The target is a Micromonospora protein annotated as containing a methylated-DNA-[protein]-cysteine S-methyltransferase DNA binding domain. The site is a patch of loops and neighboring helices, and the binder is an antibody Fv. All structures and outcomes here come from a computer model, so they are plausible but untested predictions.

Target sequence: MTNGMRAQWALQARAALIVAAMRRSILTYGELGAAIGISGVGLRNQLRHVLVDVSNECIAHKEPSLAALVVNASTGQPGAGWQDGKVPWHGEVQRVFRYWAGPRGAKKGTADDDSSG

Starting Fv: VH: EVQLQESGPSLVKPSQTLSLTCSVTGDSITDNGWSWIRKFPGNKLEYMGYIADDGKTHYHPSLKSRISITRDTSKNQYYLQLNSVTTEDTATYYCARVMGDYWGQGTSVTVSS VL: DIVLTQSPATLSVTPGDSVSLSCRASQSIYFALHWYQQKSHESPRLLIKYVNQLMSGIPSRFSGSGSGTDFTLSINSVETEDFGMYFCQQAYSKSKTFGGGTKLEIK

Backbone model:
């Protein structure tokens, strides 16, 4: 993967993940690859690098990390950095959904206080 | 095109070890995670545990002292061992990919004297 | 240990009816909830992952909703092929669990 390819894929991945966030959707690495038109052996490792760039772009924009929407099909869980407990994955996903799709629909009781992620 | 198939004994005596094999075709055992799930009489499902793509295992707490899930990457197979079985372990045993999108057909195991 | 309580235990309907199946978690599982169908003598089939994402090949009459502790599987205009068992499963913890199931049967 060249630096030019990585930069282009990061741009495409950001766009695909914003759409997924607006739909409150979780993607596997394979699904993200299909969305940006890439496949093949080593796809997951290539996309891990791309998602670092996506996360850095989110930090620069003061946004929650769109990379949180991508899960490893082998576990149904996010990648190692999320699973090691450095950032609570499920909370970050909820912040991404809130940021791009708005608050969840109306619920009984206090919908916005006890669901912090 | 991904296929899973369980194999092993259909009858096991109490106190023995239940050993099952899942043969996987159409996918590499190291590219995904693999589960064992069982269905008891009465249509109740129990998620027994799984082995992740990195080889780490995760087990249901009630089985932790007697369950083992292992794999053999050269044979593209993974295995269940359940020690010290009782009649309450009588069930249909399924192997499945962790995401739940592919399942074996199931194998019926009876624990009886 | 996360307990999933499905209700009703049995739901008797006529083909063409629209129905909703409930799954309630003992603690918040956010969005980590999957739905499975199992017909007699078959393996379970994943219908919906992560609350609302319909799997490829599953008819659009199936849909899912909810978050936190309360989740719903909806079937718009039940067809005869839909009768069977329905299970929810949480993937919030590594110690994954299933609900007790709802049997959808012909009235």
């Amino acid at each position: 993967m060249t630096n030019g390819m990585r930069a282009q894929w990061a741009l495409q991945a950001r766009a695909a993940l914003i759409v997924a966030a607006m739909r409150r959707s979780i993607l596997t690495y394979g699904e993200l690859g299909a969305a940006i038109g890439i496949s093949g052996v080593g796809l997951r490792n290539q996309l891990r690098h791309v998602l670092v760039d996506v996360s850095n772009e989110c930090i620069a924009h003061k946004e929650p990390s769109l990379a949180a929407l991508v899960v490893n099909a082998s576990t149904g869980q996010p990648g190692a950095g999320w699973q090691d407990g450095k950032v609570p994955w499920h909370g970050e996903v909820q912040r991404v959904f809130r940021y791009w799709a708005g608050p969840r629909g109306a619920k009984k009781g206090t919908a916005d206080d006890d669901s912090s992620g | 095109e991904v296929q899973l198939q369980e194999s092993g004994p259909s009858l096991v005596k109490p106190s023995q070890t239940l050993s099952l094999t899942c043969s996987v075709t159409g996918d590499s055992i190291t590219d995904n995670g693999w589960s064992w799930i069982r269905k008891f009489p009465g249509n109740k499902l129990e998620y027994m545990g799984y082995i992740a793509d990195d080889g780490k295992t995760h087990y249901h707490p009630s089985l932790k002292s007697r369950i083992s899930i292992t794999r053999d990457t050269s044979k593209n197979q993974y295995y269940l061992q359940l020690n010290s079985v009782t009649t309450e372990d009588t069930a249909t045993y399924y192997c499945a990919r962790v995401m739940g999108d592919y399942w074996g057909q199931g194998t019926s195991v009876t624990v009886s004297s | 240990d996360i307990v999933l309580t499905q209700s009703p235990a049995t739901l008797s309907v006529t083909p063409g009816d629209s129905v909703s199946l409930s799954c309630r978690a003992s603690q918040s599982i956010y969005f980590a909830l999957h739905w499975y169908q199992q017909k007699s003598h078959e393996s379970p089939r994943l219908l919906i992952k992560y609350v609302n994402q319909l799997m490829s090949g599953i008819p659009s009459r199936f849909s899912g909703s909810g978050s936190g502790t309360d989740f719903t599987l909806s079937i718009n205009s039940v067809e005869t092929e839909d009768f069977g068992m329905y299970f929810c499963q949480q993937a919030y913890s590594k110690s994954k669990t299933f609900g007790g199931g709802t049997k959808l049967e012909i009235k």

Numbering runs sequentially along each chain rather than following an antibody scheme. Binder residues carry a VH or VL label, and unlabelled residues are the target's. At the start, VH meets R44 and the loop around S74, while VL reaches I26, E31 and the helical residues W89, H90 and V93. Each candidate is made from, and compared with, the best design so far, called the parent.

## Candidate 1

VL A32, in CDR-L1, has no lasting contact with the target. What does VL A32L do?

Prediction: The swap is beneficial and joins the parent. The leucine rests against W89, and covering that greasy ring may help, though the contact need not be the whole explanation.

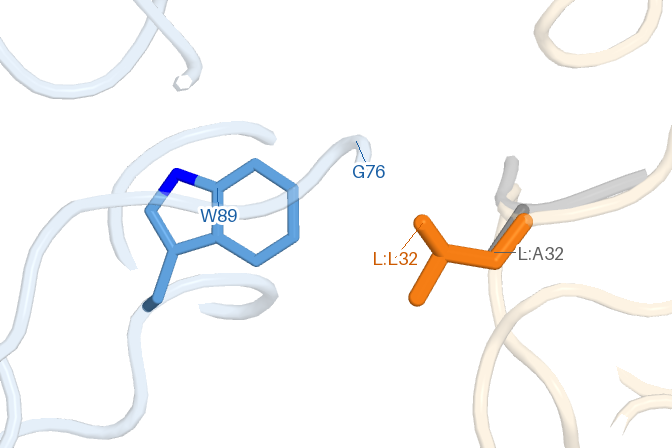
VL A32L near G76 and W89, with the old side chain gray, the new one orange and target residues blue. Here and below, any dashes link polar atoms that lie close in one sampled model; a bond that most other predictions lack is treated as absent in the text.

## Candidate 2

VH D53, in CDR-H2, forms a salt bridge with R44 and hydrogen bonds to N72 and S74. VH M99, in CDR-H3, leans on A73. How do VH D53Q and VH M99V fare together?

Prediction: This is a far poorer predicted binder, and the model cannot place it reliably. Losing the charge opposite R44 is a plausible cause, but the shorter valine could also be responsible.

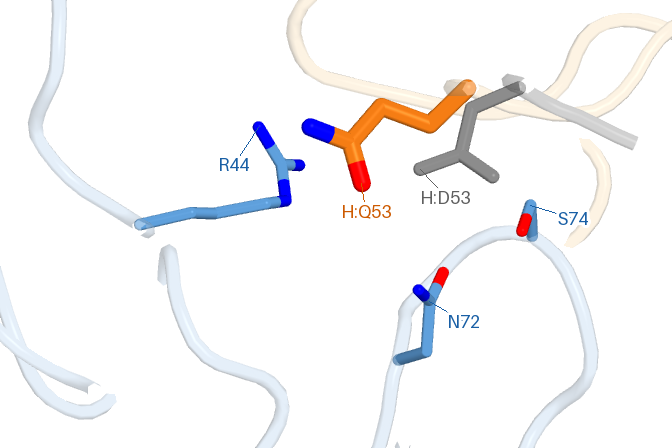
VH D53Q with the target's R44, N72 and S74.

## Candidate 3

VH D31, in CDR-H1, only grazes R44. Does VH D31Q matter?

Prediction: It is neutral, and the parent stays. A hydrogen bond to R44 appears, but it involves backbone and brings no clear gain.

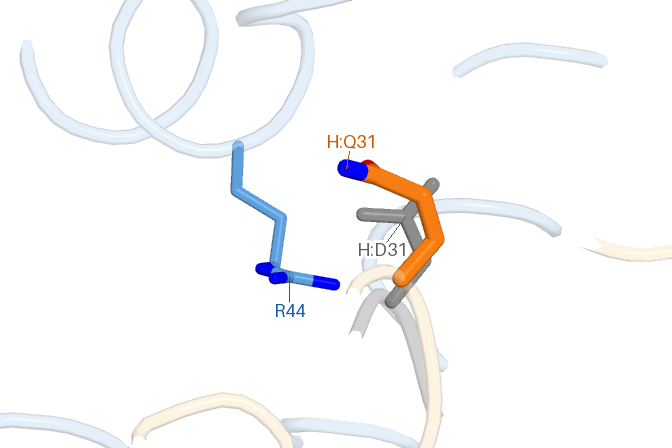
VH D31Q beside the target's R44.

## Candidate 4

VL K96, in CDR-L3, just brushes T75. What about VL K96R?

Prediction: The candidate is a better predicted binder and becomes the parent. Arginine hydrogen bonds to the backbone of T75, probably because its longer reach and extra donors suit an exposed carbonyl.

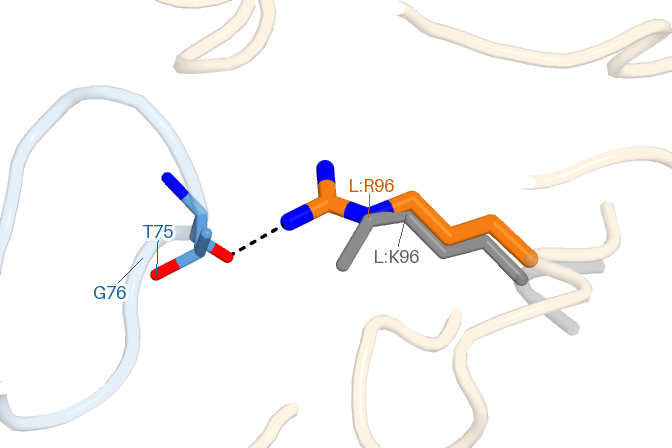
VL K96R with the target's T75 and G76.

## Candidate 5

VL A91, in CDR-L3, hydrogen bonds to Q77 through its backbone. What comes of VL A91T?

Prediction: Little changes, and the swap is not kept. Threonine preserves the bond, which needs no particular side chain, while neighboring VL Y92 loses its own backbone bond to Q77.

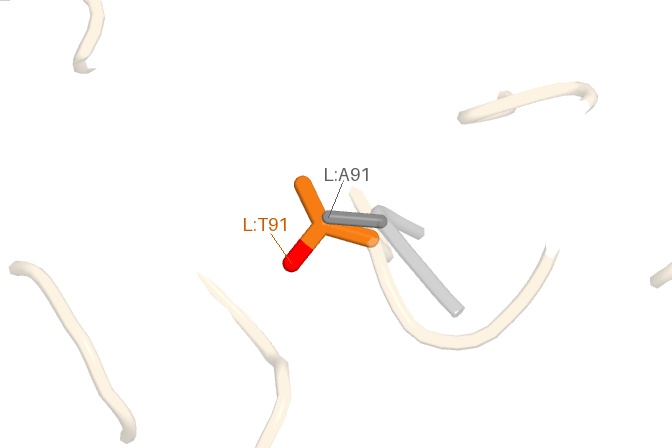
A close-up of VL A91T.

## Candidate 6

VH N32, in CDR-H1, lies at the fringe of A73 and S74. VL F31, in CDR-L1, sits against W89, H90 and V93. What happens with VH N32L plus VL F31L?

Prediction: The pair is deleterious and is dropped. VH L32 remains marginal, while VL L31 contacts I26 in place of the three helical residues. A flat ring may cover that surface better, though neither swap is tested alone.

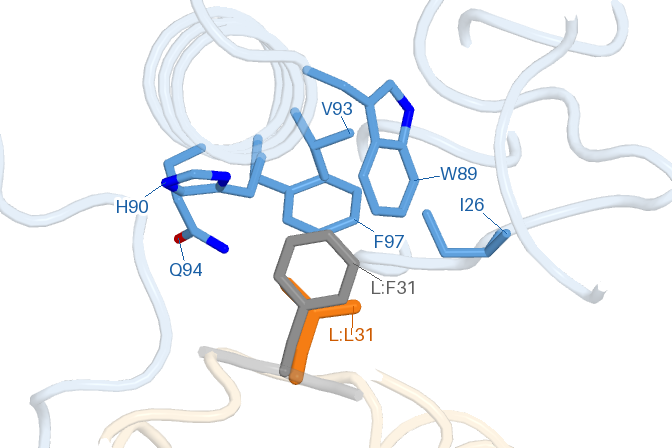
VL F31L among the target's I26, W89, H90, V93, Q94 and F97.

## Candidate 7

VL Y30, in CDR-L1, lies against H90. How does VL Y30D compare?

Prediction: It is inferior by the score. Aspartate still touches H90 and even adds a hydrogen bond, but this apparently cannot replace a broad aromatic face.

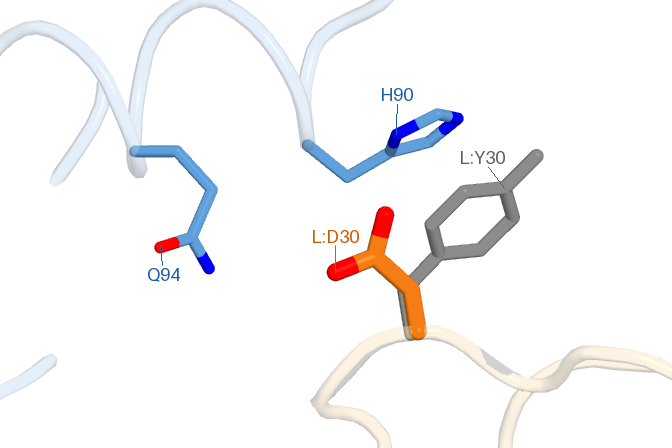
VL Y30D with the target's H90 and Q94.

## Candidate 8

The parent still has VL A91, with its backbone bond to Q77. What does the longer side chain of VL A91Q do?

Prediction: The effect is neutral, so alanine stays. Glutamine hydrogen bonds to the backbone of A73 and S74 and nestles against T75 and G76. These gains may be offset by the missing Q77 bond and the cost of pinning a flexible side chain.

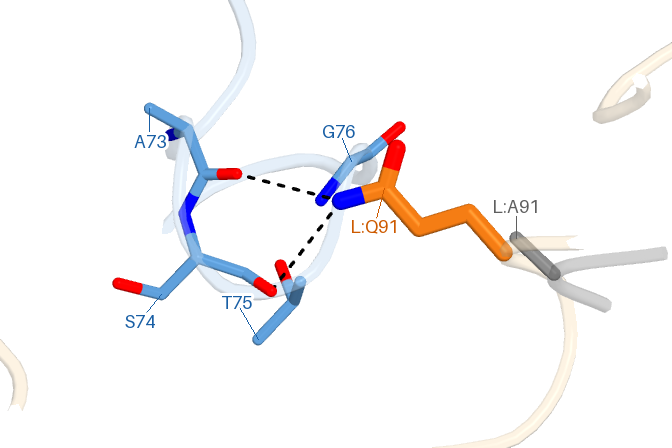
VL A91Q alongside the target's A73, S74, T75 and G76.

## Candidate 9

Back at the contact between VL Y30 and H90, how does VL Y30L fare?

Prediction: It is strongly deleterious. Leucine keeps touching H90 and VH M99 gains a contact with T28, but VH D53 loses its backbone bond to S74. With both a charged and a greasy replacement falling short, the ring itself seems to matter.

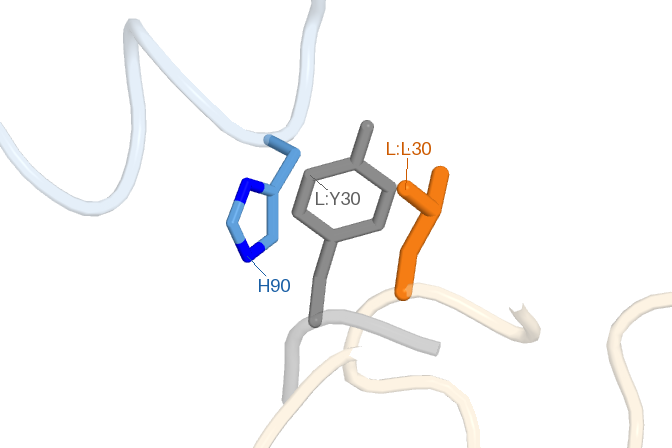
VL Y30L next to the target's H90.

## Candidate 10

VH N32 makes only glancing contact with A73 and S74. What follows from VH N32S?

Prediction: The result is a much poorer predicted binder. Serine settles against S74 and VL Y50 against G76, but the Fv shifts and VH D53 loses its backbone bond to S74. Asparagine may support the local loop shape, a role its target contacts would not reveal.

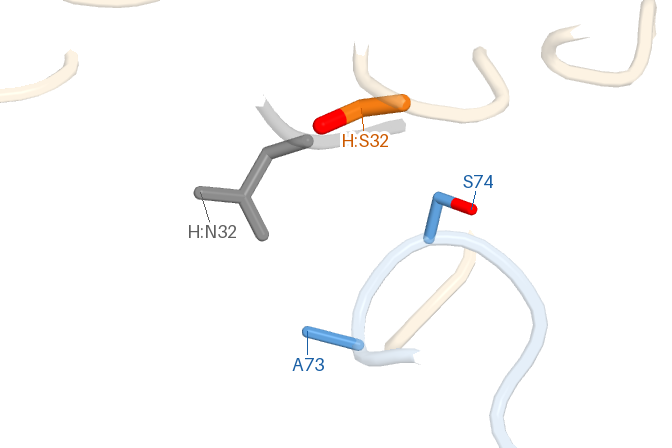
VH N32S with the target's A73 and S74.

## Candidate 11

VL L32 rests on W89. Does moving the side chain's branch, with VL L32I, make a difference?

Prediction: The two are about level, and leucine stays. Isoleucine also meets W89, and VL F31 picks up Q94. The exact shape here seems unimportant.

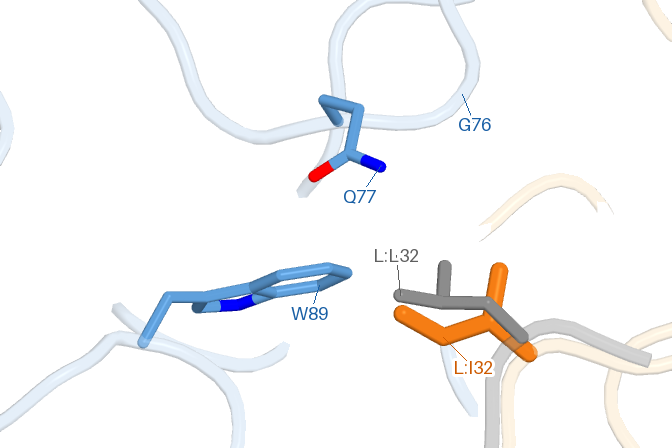
VL L32I near the target's G76, Q77 and W89.

## Candidate 12

VL R96 hydrogen bonds to the backbone of T75. What is the effect of VL R96L?

Prediction: The candidate is far inferior by the score. Leucine makes no lasting target contact, VH V98 lets go of T75, and VL Q53 no longer nestles against I26. Shorter and without a side-chain donor, leucine probably cannot secure this loop as arginine does.

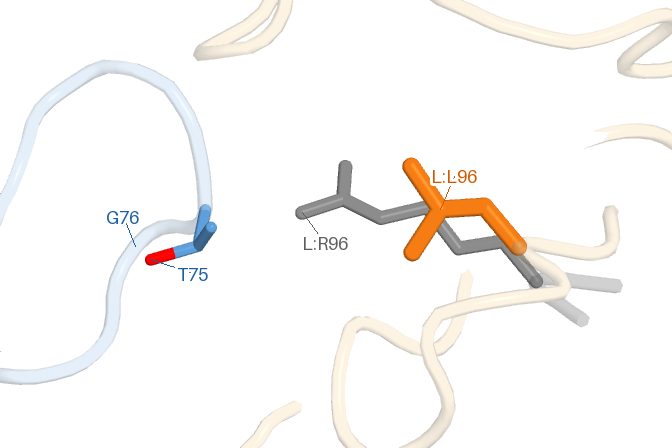
VL R96L with the target's T75 and G76.

## Candidate 13

VL Q53, in CDR-L2, lies against S25 and I26 and hydrogen bonds to the I26 backbone. How does the site take VL Q53L?

Prediction: The swap is highly deleterious. Leucine finds I26 and F97, but the Fv moves, breaking the salt bridge from VL K49 to E31 and the contact of VH V98 with T75. The glutamine's directional bond likely holds an alignment that greasy contact alone does not.

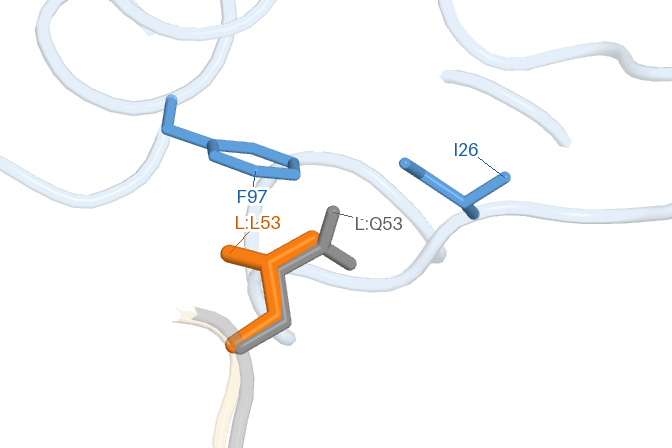
VL Q53L with the target's I26 and F97, the old binder laid onto the new pose.

## Candidate 14

VH H58, in CDR-H2, has no stable target contact, and VL A91 has its backbone bond to Q77. What do VH H58V and VL A91T do together?

Prediction: The combination is beneficial, and both swaps enter the parent. VH V58 stays off the target and VL T91 keeps the Q77 bond. VH Y50 now touches T75, and VL Y92 gains H90 while losing its backbone bond to Q77. Since VL A91T alone is neutral on the same parent, the gain seems to need the valine, alone or in partnership, perhaps through repacking around VH Y50.

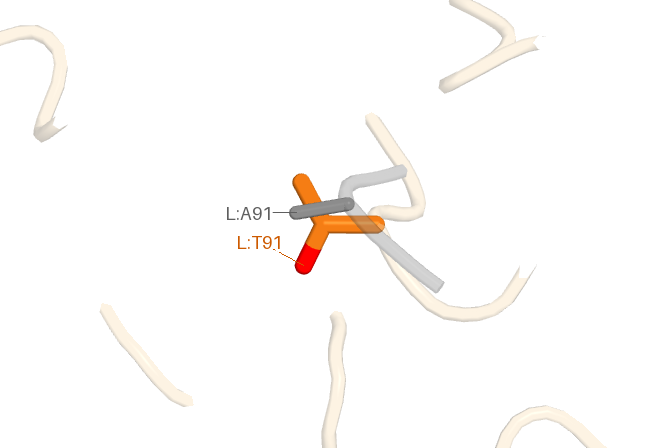
VL A91T, one of this candidate's two swaps.

## Candidate 15

VL L32 still touches W89. What happens on reverting it with VL L32A?

Prediction: The reversal is neutral, and the parent keeps leucine. The W89 contact disappears, as does the bond from VL T91 to Q77. Leucine's earlier advantage seems to depend on its surroundings, in a way the contacts do not explain.

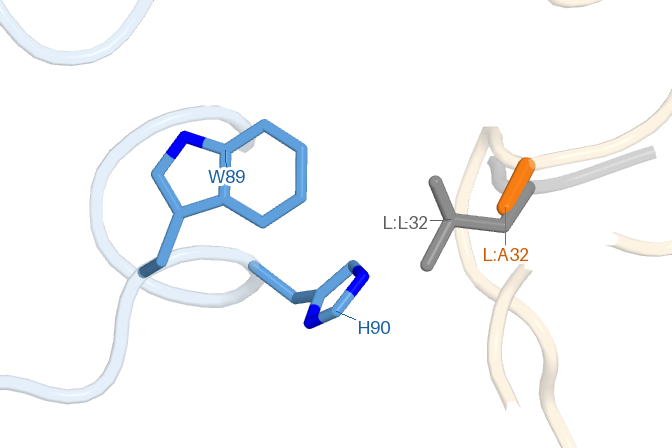
VL L32A with the target's W89 and H90.

## Candidate 16

VL M55, in CDR-L2, does not engage the target consistently. Does VL M55Q change anything?

Prediction: It makes no real difference and is not adopted. Glutamine does not engage either, which probably explains the indifference.

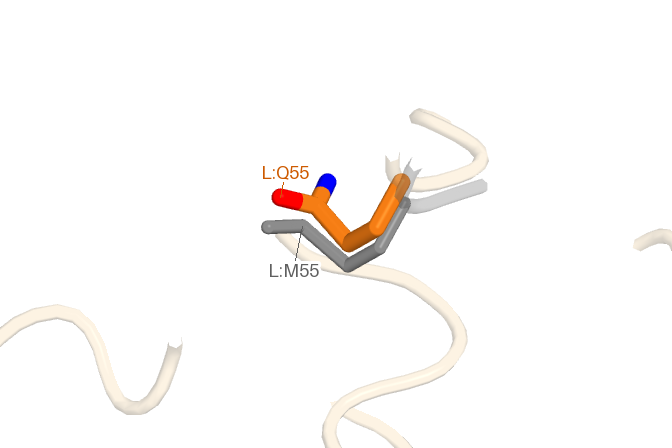
A close-up of VL M55Q.

## Candidate 17

VH G33, in CDR-H1, skims A73 and S74, while VL F31 covers I26, W89, H90 and V93. What results from VH G33S with VL F31Y?

Prediction: This is a far poorer predicted binder, with no dependable placement on the target. Serine could crowd the loop, or the tyrosine hydroxyl could intrude on a snug nonpolar patch, and the two effects cannot be separated.

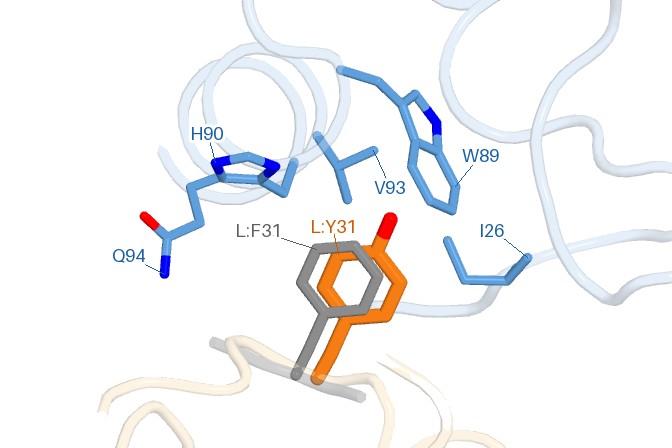
VL F31Y among the target's I26, W89, H90, V93 and Q94.

## The final design

The best design is candidate 14, carrying VH H58V, VL A32L, VL A91T and VL K96R. It is a far better predicted binder than the start, and the model is confident in its interface.

Final Fv: VH: EVQLQESGPSLVKPSQTLSLTCSVTGDSITDNGWSWIRKFPGNKLEYMGYIADDGKTVYHPSLKSRISITRDTSKNQYYLQLNSVTTEDTATYYCARVMGDYWGQGTSVTVSS VL: DIVLTQSPATLSVTPGDSVSLSCRASQSIYFLLHWYQQKSHESPRLLIKYVNQLMSGIPSRFSGSGSGTDFTLSINSVETEDFGMYFCQQTYSKSRTFGGGTKLEIK

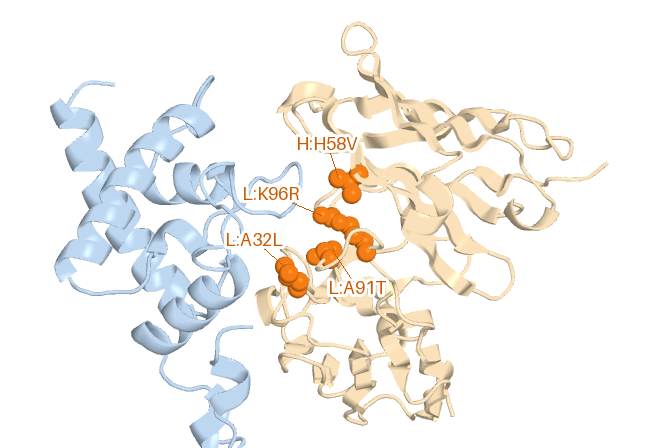
The final complex, with the target pale blue, the binder pale orange and side chains that differ from the start as orange spheres.

## What this target wants

The predictions favor aromatic rings against the target's helical patch: VL Y30 on H90, and VL F31 across W89, H90, V93 and nearby I26. They also favor polar side chains that reach the target's backbone, with VL R96 at T75 and VL Q53 at I26. Around these, the modelled interface uses two salt bridges, VH D53 to R44 and VL K49 to E31, while VH V98, VH M99 and VH Y50 cover the A73 to T75 loop.

VL positions 32, 55 and 91 and VH position 31 tolerate the alternatives tried. Residues with little target contact can still count, as the preference for VH N32 over serine and for VH V58 alongside VL T91 suggests.

The predictions argue against replacing the VL Y30 ring or trading the backbone-binding arginine and glutamine for leucine. Changes at VH D53, VH M99, VH G33 and VL F31 also call for caution, though these are tested only in pairs. A new contact is a poor bargain when it disturbs the ones that hold the Fv in place.